# Fitting a minibinder to a DinB family protein

The surface in front of us belongs to a DinB family protein from Pseudomonadota. Its helices present a cluster of histidines beside nonpolar and charged side chains. Two loops complete the site, one of mostly small, uncharged residues and the other acidic. Across this surface lies a helical minibinder of 76 residues.

Target: MPNSTLLSLFRYKAWADGELLDALATLDAAQYGEAHHTALRIFNHIHVVDAIFKGNLLGEPHGFSATNTPETPTLAALRSAIGKLDAWYLDYVASLSQADGEAVLSFNFVDGDKGQMNRAEMLLHLVTHGGYHRGAIGRLLVQCGITPPRDTLTTFLHRSEPERRGG

Starting binder: MKEEFKKLSKKELMALALHVENFLLEQGNYDKFEVLMKKADKQDEEKIIEFMAKYEGIIEKAIRKWYKRNGLKYKS

In silico complex, binder last:
């Protein structure tokens, strides 16, 4: 049986990523070029960490030597890459057994430190890490006069399943 | 201290800058992250080295990890 809480969290993550990409798309890069670039650097960091952990979860080389790339992708390229990886994580989490989720993995961080975590802990890290940095992007948007998305799990759950409220 | 970083090739210095940039980001030090990011975007080696020397007190752990990972000794 897949872990329904982890699945809900990755559905939330995919939704929150999309909402923030949509909000960032409204930022005038000509007027707010520095803020736009900073937002892309932070978002790309989220994505690169997600990609690194995919390799670690699968026991496969990921090809990164840092938790960001020297080049900054365009918003369009980043949206495509994030969307594909979020979809991959949804399928991965949906098919993950409880036993595989509890299995402990050993891996290396890109800075050379050793890591040891079970799969569920690794997945939870991606949700919390993404949220931490999306908050920083949201703050940049506020500074540019854009209302950021209401990036909370409670908002996601009640928008996607409004019957939860009852009345 | 600047002399230590001048020994690095441009490729090595830019990789170190990327590593430190992300360390600052993970620390939530967005002001210093943006300052270093802008210098790295311009590949301004002199300004990157000035940054590293000026702010070593808050980034030394990141510098030492990068040097160790790359088989280099930092300041002994």
């Amino acid at each position: 049986m897949p872990n329904s809480t982890l699945l809900s969290l990755f559905r939330y993550k995919a939704w929150a990523d999309g909402e923030l990409l949509d909000a960032l798309a409204t930022l005038d890069a000509a007027q707010y070029g520095e803020a736009h670039h900073t937002a892309l650097r932070i978002f790309n960091h989220i994505h690169v960490v997600d990609a690194i952990f995919k390799g670690n979860l699968l026991g496969e080389p990921h090809g990164f030597s840092a938790t960001n790339t020297p080049e900054t992708p365009t918003l369009a390229a980043l949206r495509s890459a994030i969307g594909k990886l979020d979809a991959w994580y949804l399928d991965y989490v949906a098919s993950l057994s409880q036993a595989d989720g509890e299995a402990v993995l050993s891996f290396n961080f890109v800075d050379g430190d050793k890591g040891q975590m079970n799969r569920a802990e690794m997945l939870l890290h991606l949700v919390t890490h993404g949220g931490y940095h999306r908050g920083a992007i949201g703050r940049l948007l506020v500074q540019c006069g854009i209302t950021p998305p209401r990036d909370t799990l409670t908002t996601f759950l009640h928008r996607s399943e409004p019957e939860r409220r009852g009345g | 201290m600047k002399e230590e970083f001048k020994k690095l090739s441009k490729k090595e210095l830019m990789a170190l800058a990327l590593h430190v940039e992300n360390f600052l980001l993970e620390q939530g030090n967005y002001d210093k992250f943006e300052v270093l990011m802008k210098k790295a975007d311009k590949q301004d080696e002199e300004k990157i080295i000035e940054f590293m020397a000026k702010y070593e007190g808050i980034i030394e752990k990141a510098i030492r990890k990068w040097y160790k990972r790359n088989g280099l000794k930092y300041k002994s």

Our structures and binding effects are all computed, not measured, and may be mistaken. Mutations are always in the binder, and we compare each variant with the parent, the best design up to that point.

## Arg69Leu

In silico, Arg69Leu should leave affinity about where it is. The arginine, on binder helix 4, rests against target Val110 and Asp111 and hydrogen-bonds to the Val110 backbone. Leucine keeps only the contact with Asp111, so the hydrogen bond seems dispensable here. The starting design remains the parent.

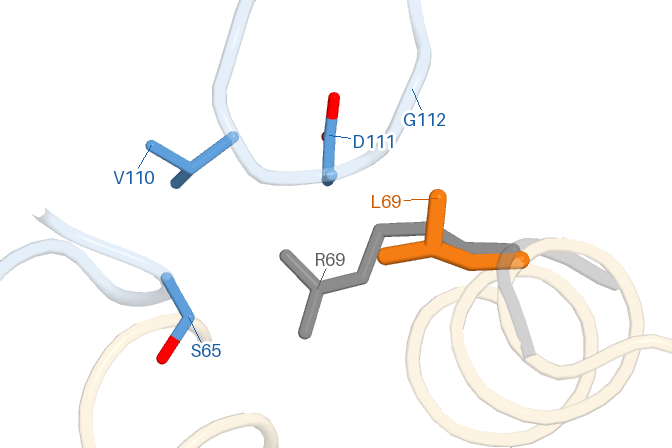
Arg69Leu near target Val110 and Asp111, with the old side chain in gray, the new one in orange and target residues in blue. Dashes in these pictures mark polar contacts in a single prediction; some don't hold up in repeat predictions, and the text doesn't count them.

## Glu12Gln+His19Asn

The bottom line on Glu12Gln+His19Asn is improved predicted binding. Position 12 has no lasting contact with the target before or after. At 19, also on helix 2, a histidine lying against target Asp111 becomes an asparagine that just grazes target Ser65. These contacts don't explain the gain, and we can't credit either mutation alone. Both go forward.

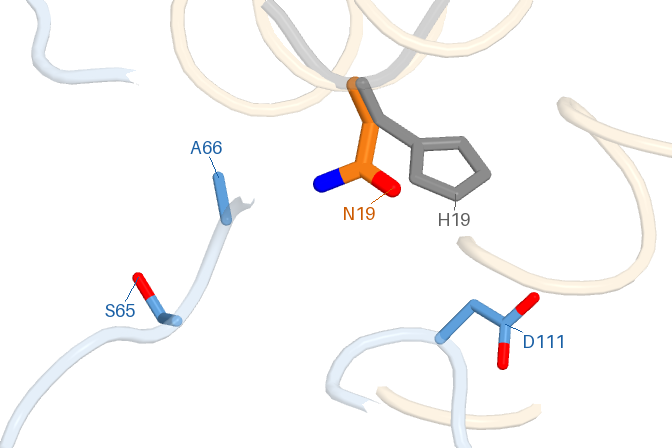
His19Asn near target Ser65, Ala66 and Asp111.

## Asn19Glu+Glu26Tyr

With Asn19Glu+Glu26Tyr, binding is expected to fall far below the parent's. Binder Glu26 hydrogen-bonds to target His45, His129 and His133, whereas tyrosine finds no stable partner. The new glutamate at 19 brushes target Asp111, a like charge, and binder Arg69 loses its backbone hydrogen bond. Losing the histidine bonds is a plausible cause, though both mutations may contribute.

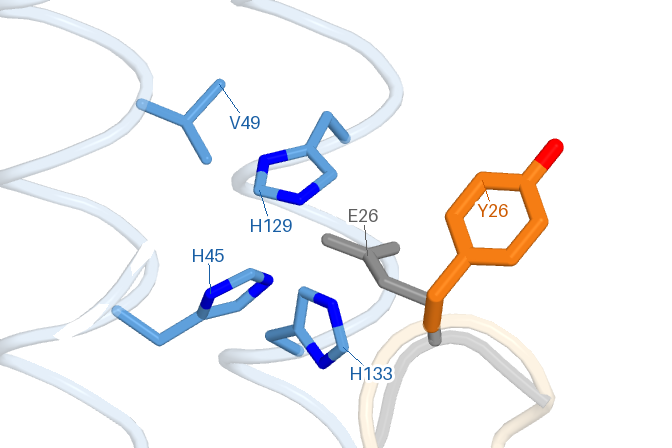
Glu26Tyr beside target His45, His129 and His133.

## Glu26Arg

Against the target, Glu26Arg is predicted to perform worse than the parent. Arginine gives up the histidine cluster and forms a salt bridge with target Asp111. Apparently that ion pair can't replace a carboxylate accepting hydrogen bonds from the histidines, so the glutamate stays.

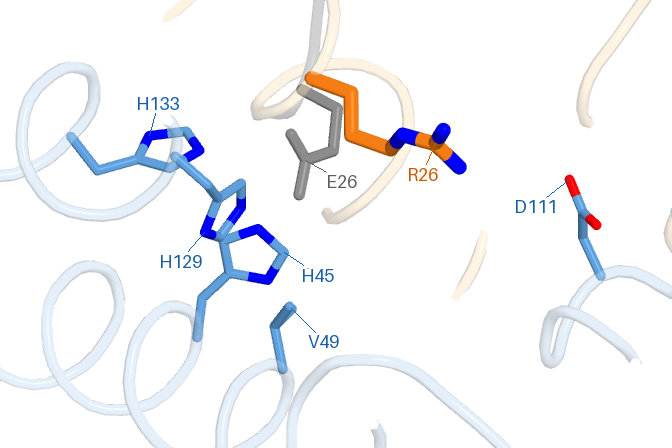
Glu26Arg with target His45, Asp111, His129 and His133.

## Leu18Val+Lys38Asn

Once Leu18Val+Lys38Asn is in place, the modelled binder holds the target far more loosely. Binder Leu18 nestles against the target loop at Ala66, Asn68, Thr69 and Pro70, while binder Lys38 pairs with target Glu34. Neither shorter replacement keeps a steady contact, probably for lack of reach. Binder Glu26 also loses its bond to target His129, although binder Arg69 gains one to the backbone of target Asp111. We keep neither mutation.

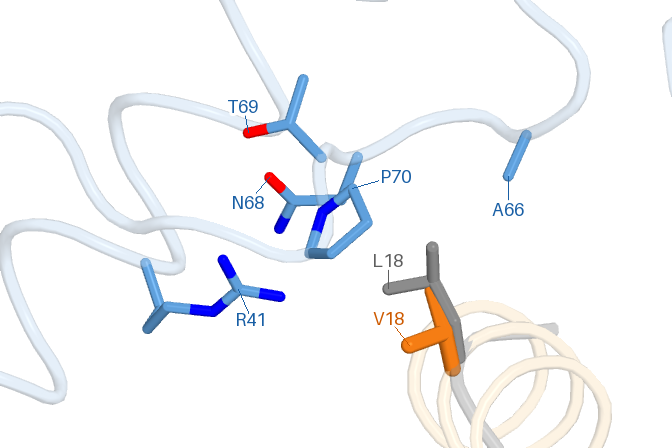
Leu18Val facing target Ala66, Asn68, Thr69 and Pro70.

## Asn22Tyr

By computation, Asn22Tyr should lower affinity sharply. The asparagine hydrogen-bonds to target Thr67. Tyrosine instead leans on target Ala66 and Asn68 and bonds to the Thr69 backbone. Meanwhile binder Leu18 loses touch with Ala66 and Thr69, and binder Asp41 stops packing against target His37. The big ring seems to make its contacts at its neighbor's expense.

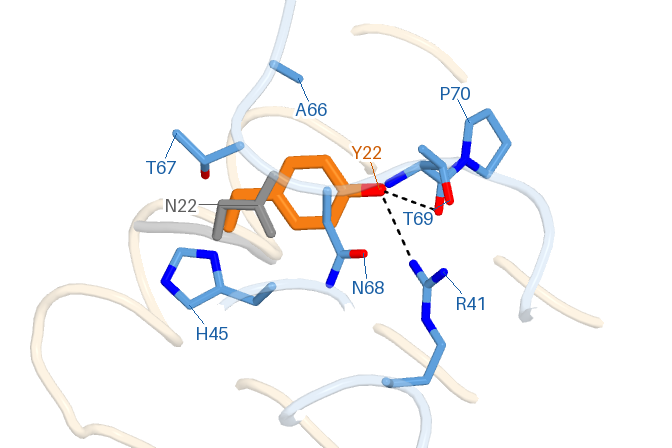
Asn22Tyr along the target loop from Ala66 to Pro70.

## Lys38Leu

For Lys38Leu, the verdict is essentially unchanged predicted binding. On helix 3, a salt bridge to target Glu34 gives way to simple packing against that residue. The charge pair therefore looks optional, which hints that Leu18Val drove the earlier double mutant's loss, though leucine and asparagine needn't behave alike at 38. The parent keeps its lysine.

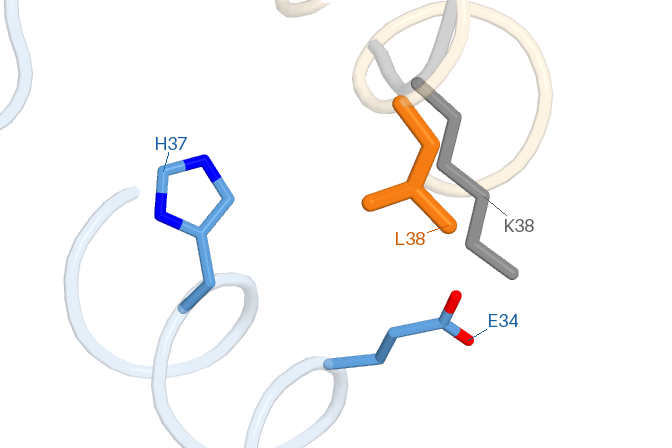
Lys38Leu near target Glu34 and His37.

## Glu26Gln

When we turn to Glu26Gln, binding is expected to decrease relative to the parent. Glutamine still lies against target His45, but the hydrogen bonds to the histidine cluster vanish. A new bond from binder Arg69 to the backbone of target Asp111 doesn't make up the difference.

Notice how small the chemical step is. The size is nearly the same, but the charge is gone and one acceptor oxygen becomes a donor group. That suggests the histidines need the carboxylate itself.

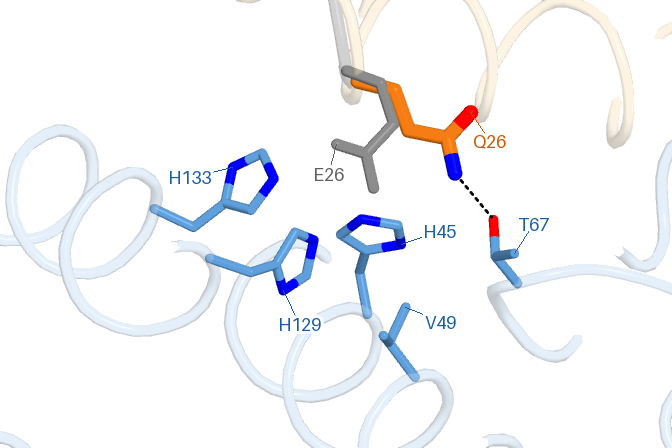
Glu26Gln beside target His45, His129 and His133.

## Leu18Phe+Leu25Met

Leu18Phe+Leu25Met performs on par with the parent in the predictions. Phenylalanine covers the same target loop residues as leucine. Methionine keeps position 25 against target His45 and His133 and also reaches Arg41 and Ile42.

Elsewhere, binder Phe33 picks up target Arg41, and binder Arg69 bonds to the backbone of target Asp111. But binder Glu21 loses its salt bridge to target Arg41, binder Met37 its contact with target Thr38, and binder Asp41 its bond to target His37. Gains and losses may cancel, and the parent stands.

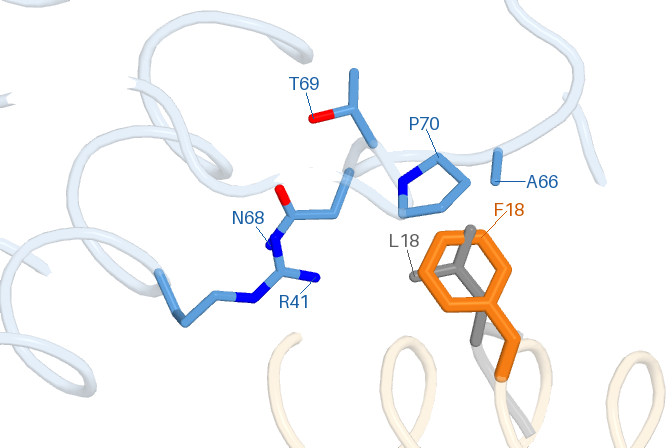
Leu18Phe facing target Ala66, Asn68, Thr69 and Pro70.

## Leu25Val+Glu26Ile

Given Leu25Val+Glu26Ile, the binder is predicted to bind far more weakly. In the parent, both positions engage target His45 and His133. The variant can't be placed reliably on the target, so we have no new contacts to read. We can only reason that isoleucine can't reproduce glutamate's hydrogen bonds, and that adjacent beta-branched residues, which fork close to the backbone, suit a helix poorly.

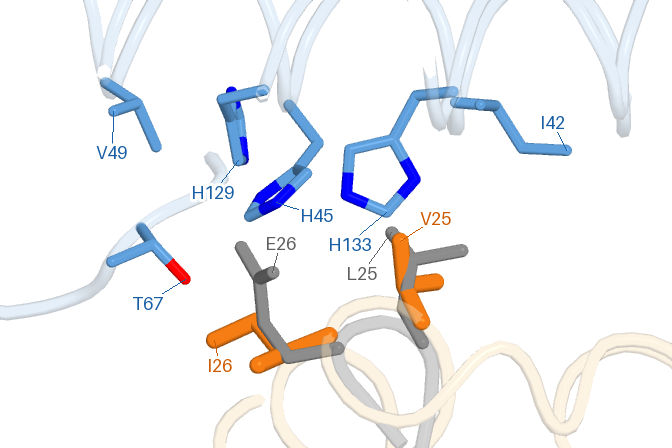
Leu25Val+Glu26Ile with target Ile42, His45, His129 and His133.

## Tyr30His

In silico, Tyr30His should raise affinity. The tyrosine, on helix 3, touches target Ile42 and Ala136 and hydrogen-bonds to target His133. Histidine retains only Ala136. Binder Lys65 gains packing against target Asp111, while binder Glu34 loses its hydrogen bond to target Thr38. Perhaps the smaller ring lets the binder settle better, but the contacts offer no clear explanation. This variant becomes the parent.

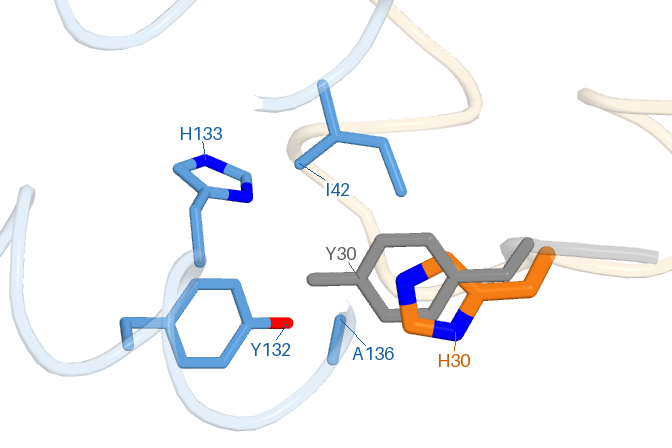
Tyr30His near target Ile42, His133 and Ala136.

## Gly28Lys+Glu34Gln

The upshot of Gly28Lys+Glu34Gln is much poorer predicted binding. Lysine settles against target Tyr132, which glycine only skims. Glutamine keeps the contact with target Thr38 and adds a hydrogen bond, and binder Lys38 gains packing against target Glu34. Added contacts hardly explain a loss. The binder's loop may need glycine's flexibility at 28, but we can't separate the mutations, and both are dropped.

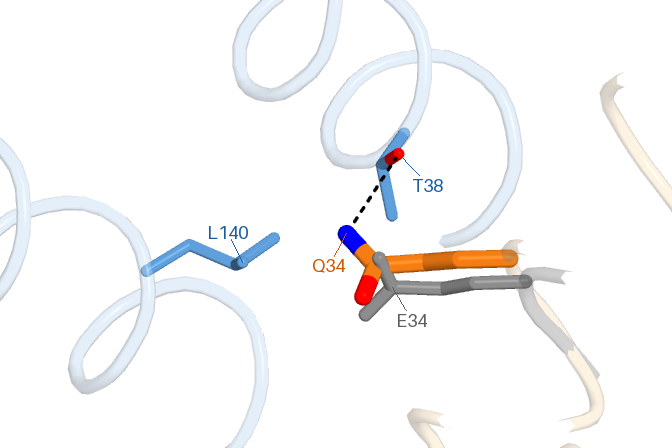
Binder Glu34Gln near target Thr38 and Leu140.

## His30Trp+Lys65His

With His30Trp+Lys65His, we expect binding to drop steeply from the parent's level. Tryptophan touches target Ala136, just as histidine does. At 65, lysine forms salt bridges with target Asp111 and Asp113, which the shorter, mostly neutral histidine scarcely reaches. Lost charge pairing is a likely cause, though tryptophan's bulk could also matter.

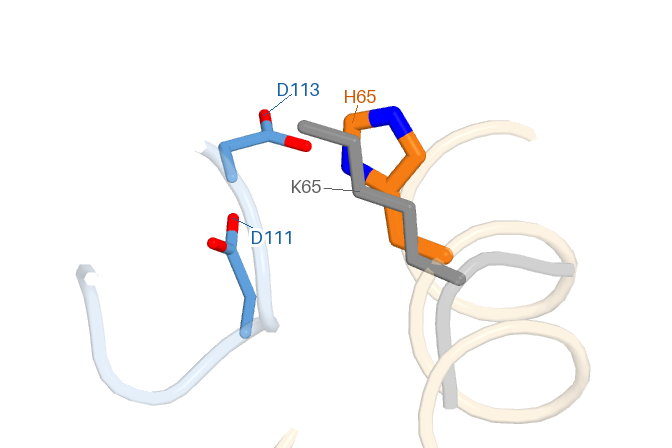
Lys65His beside target Asp111 and Asp113.

## Leu18Ile+Ile59Leu

Against the target, Leu18Ile+Ile59Leu is computed to fare far worse than the parent. Position 59 makes no sustained target contact with either side chain. At 18, leucine's close fit on the target loop becomes a glancing touch there and at target Arg41. As with valine, branching near the backbone may be a poor shape for this spot, although an effect of Ile59Leu within the binder remains possible.

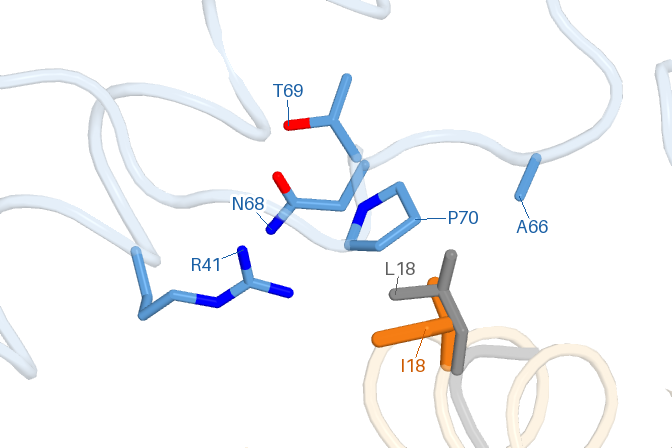
Leu18Ile with target Arg41, Ala66, Asn68, Thr69 and Pro70.

## Arg69Lys

Once it carries Arg69Lys, the binder is predicted to hold on much more loosely. Yet lysine keeps the charge, the packing against target Val110 and Asp111, and the bond to the Val110 backbone. It even adds a bond to the backbone of target Ser65. Since leucine was tolerated here in the starting design, we can't call arginine essential, and the contacts leave this result unexplained.

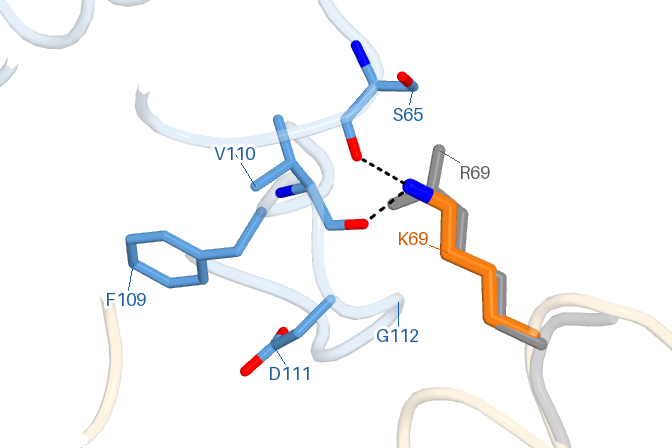
Arg69Lys near target Ser65, Val110 and Asp111.

## Asn22Ser+Asp41Thr

By calculation, Asn22Ser+Asp41Thr should increase affinity. Serine preserves the hydrogen bond to target Thr67. Threonine preserves the one to target His37, though without aspartate's packing. A compact polar residue may suit the space beside the target loop, which would fit tyrosine's poor showing at 22, but either mutation could supply the gain. Both enter the parent.

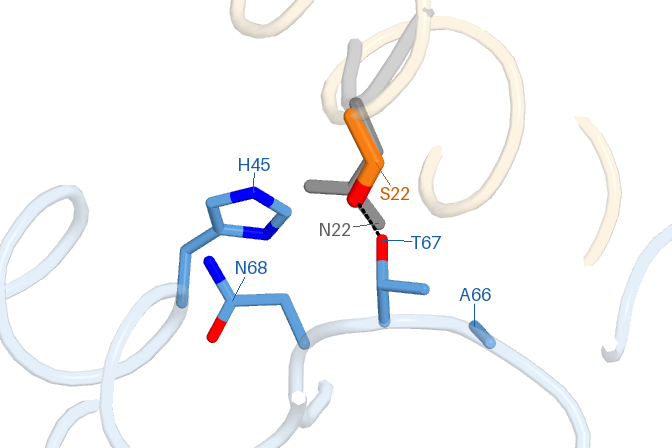
Asn22Ser beside target Ala66, Thr67 and Asn68.

## Glu21Trp+Leu25Phe

The bottom line on Glu21Trp+Leu25Phe is far weaker predicted binding. In the parent, Glu21 forms a salt bridge with target Arg41, and Leu25 sits against target Ile42, His45 and His133. No trustworthy arrangement emerges for the variant. The large rings may overcrowd this face of helix 2 while removing a charge pair, and we keep neither.

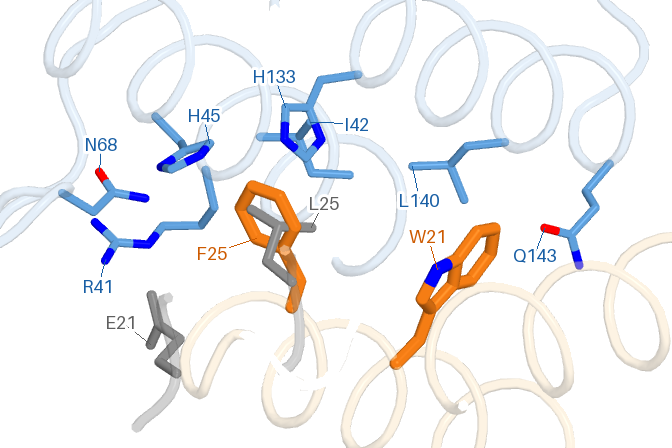
Glu21Trp+Leu25Phe with target Arg41, Ile42, His45 and His133.

## Glu12Gln+His19Asn+Asn22Ser+Tyr30His+Asp41Thr

Together these mutations give our best design. It is predicted to bind far better than the start, and its interface is modelled with confidence.

Final binder: MKEEFKKLSKKQLMALALNVESFLLEQGNHDKFEVLMKKATKQDEEKIIEFMAKYEGIIEKAIRKWYKRNGLKYKS

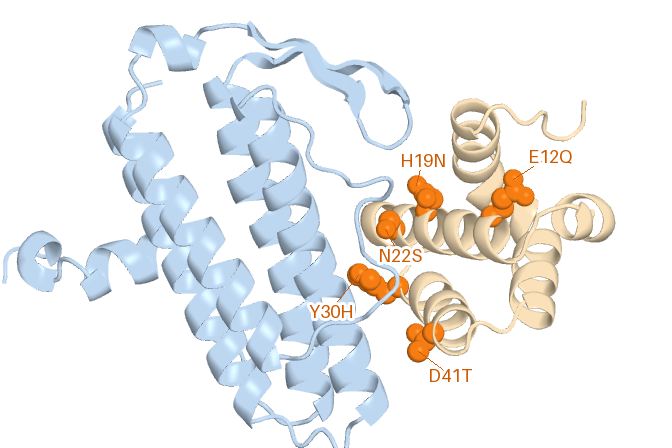
The whole final complex, with the target in pale blue, the binder in pale orange and side chains that differ from the start as orange spheres.

So what does this target want? On binder helix 2, the predictions favor a glutamate at 26 for the target's histidine cluster, since every variant replacing it does worse. Beside it, they favor leucine at 25, and another leucine at 18 to cover the target loop, with methionine and phenylalanine, respectively, tolerated as a pair. A small hydrogen-bonding residue at 22 meets target Thr67, and binder Glu21 pairs with target Arg41.

On helix 3, the favored design lays nonpolar Phe33 and Met37 against the target's helical surface, has histidine at 30, and bonds to target His37 through threonine at 41. The charge at 38 looks optional. On helix 4, it keeps Lys65 for target Asp111 and Asp113, and arginine in preference to lysine at 69.

The predictions argue against beta-branched residues at 18, a bulky ring at 22, aromatics at 21 and 25 together, and Gly28Lys+Glu34Gln, though several of these warnings rest on paired mutations. They favor preserving the fit at the histidines and both target loops over simply adding contacts.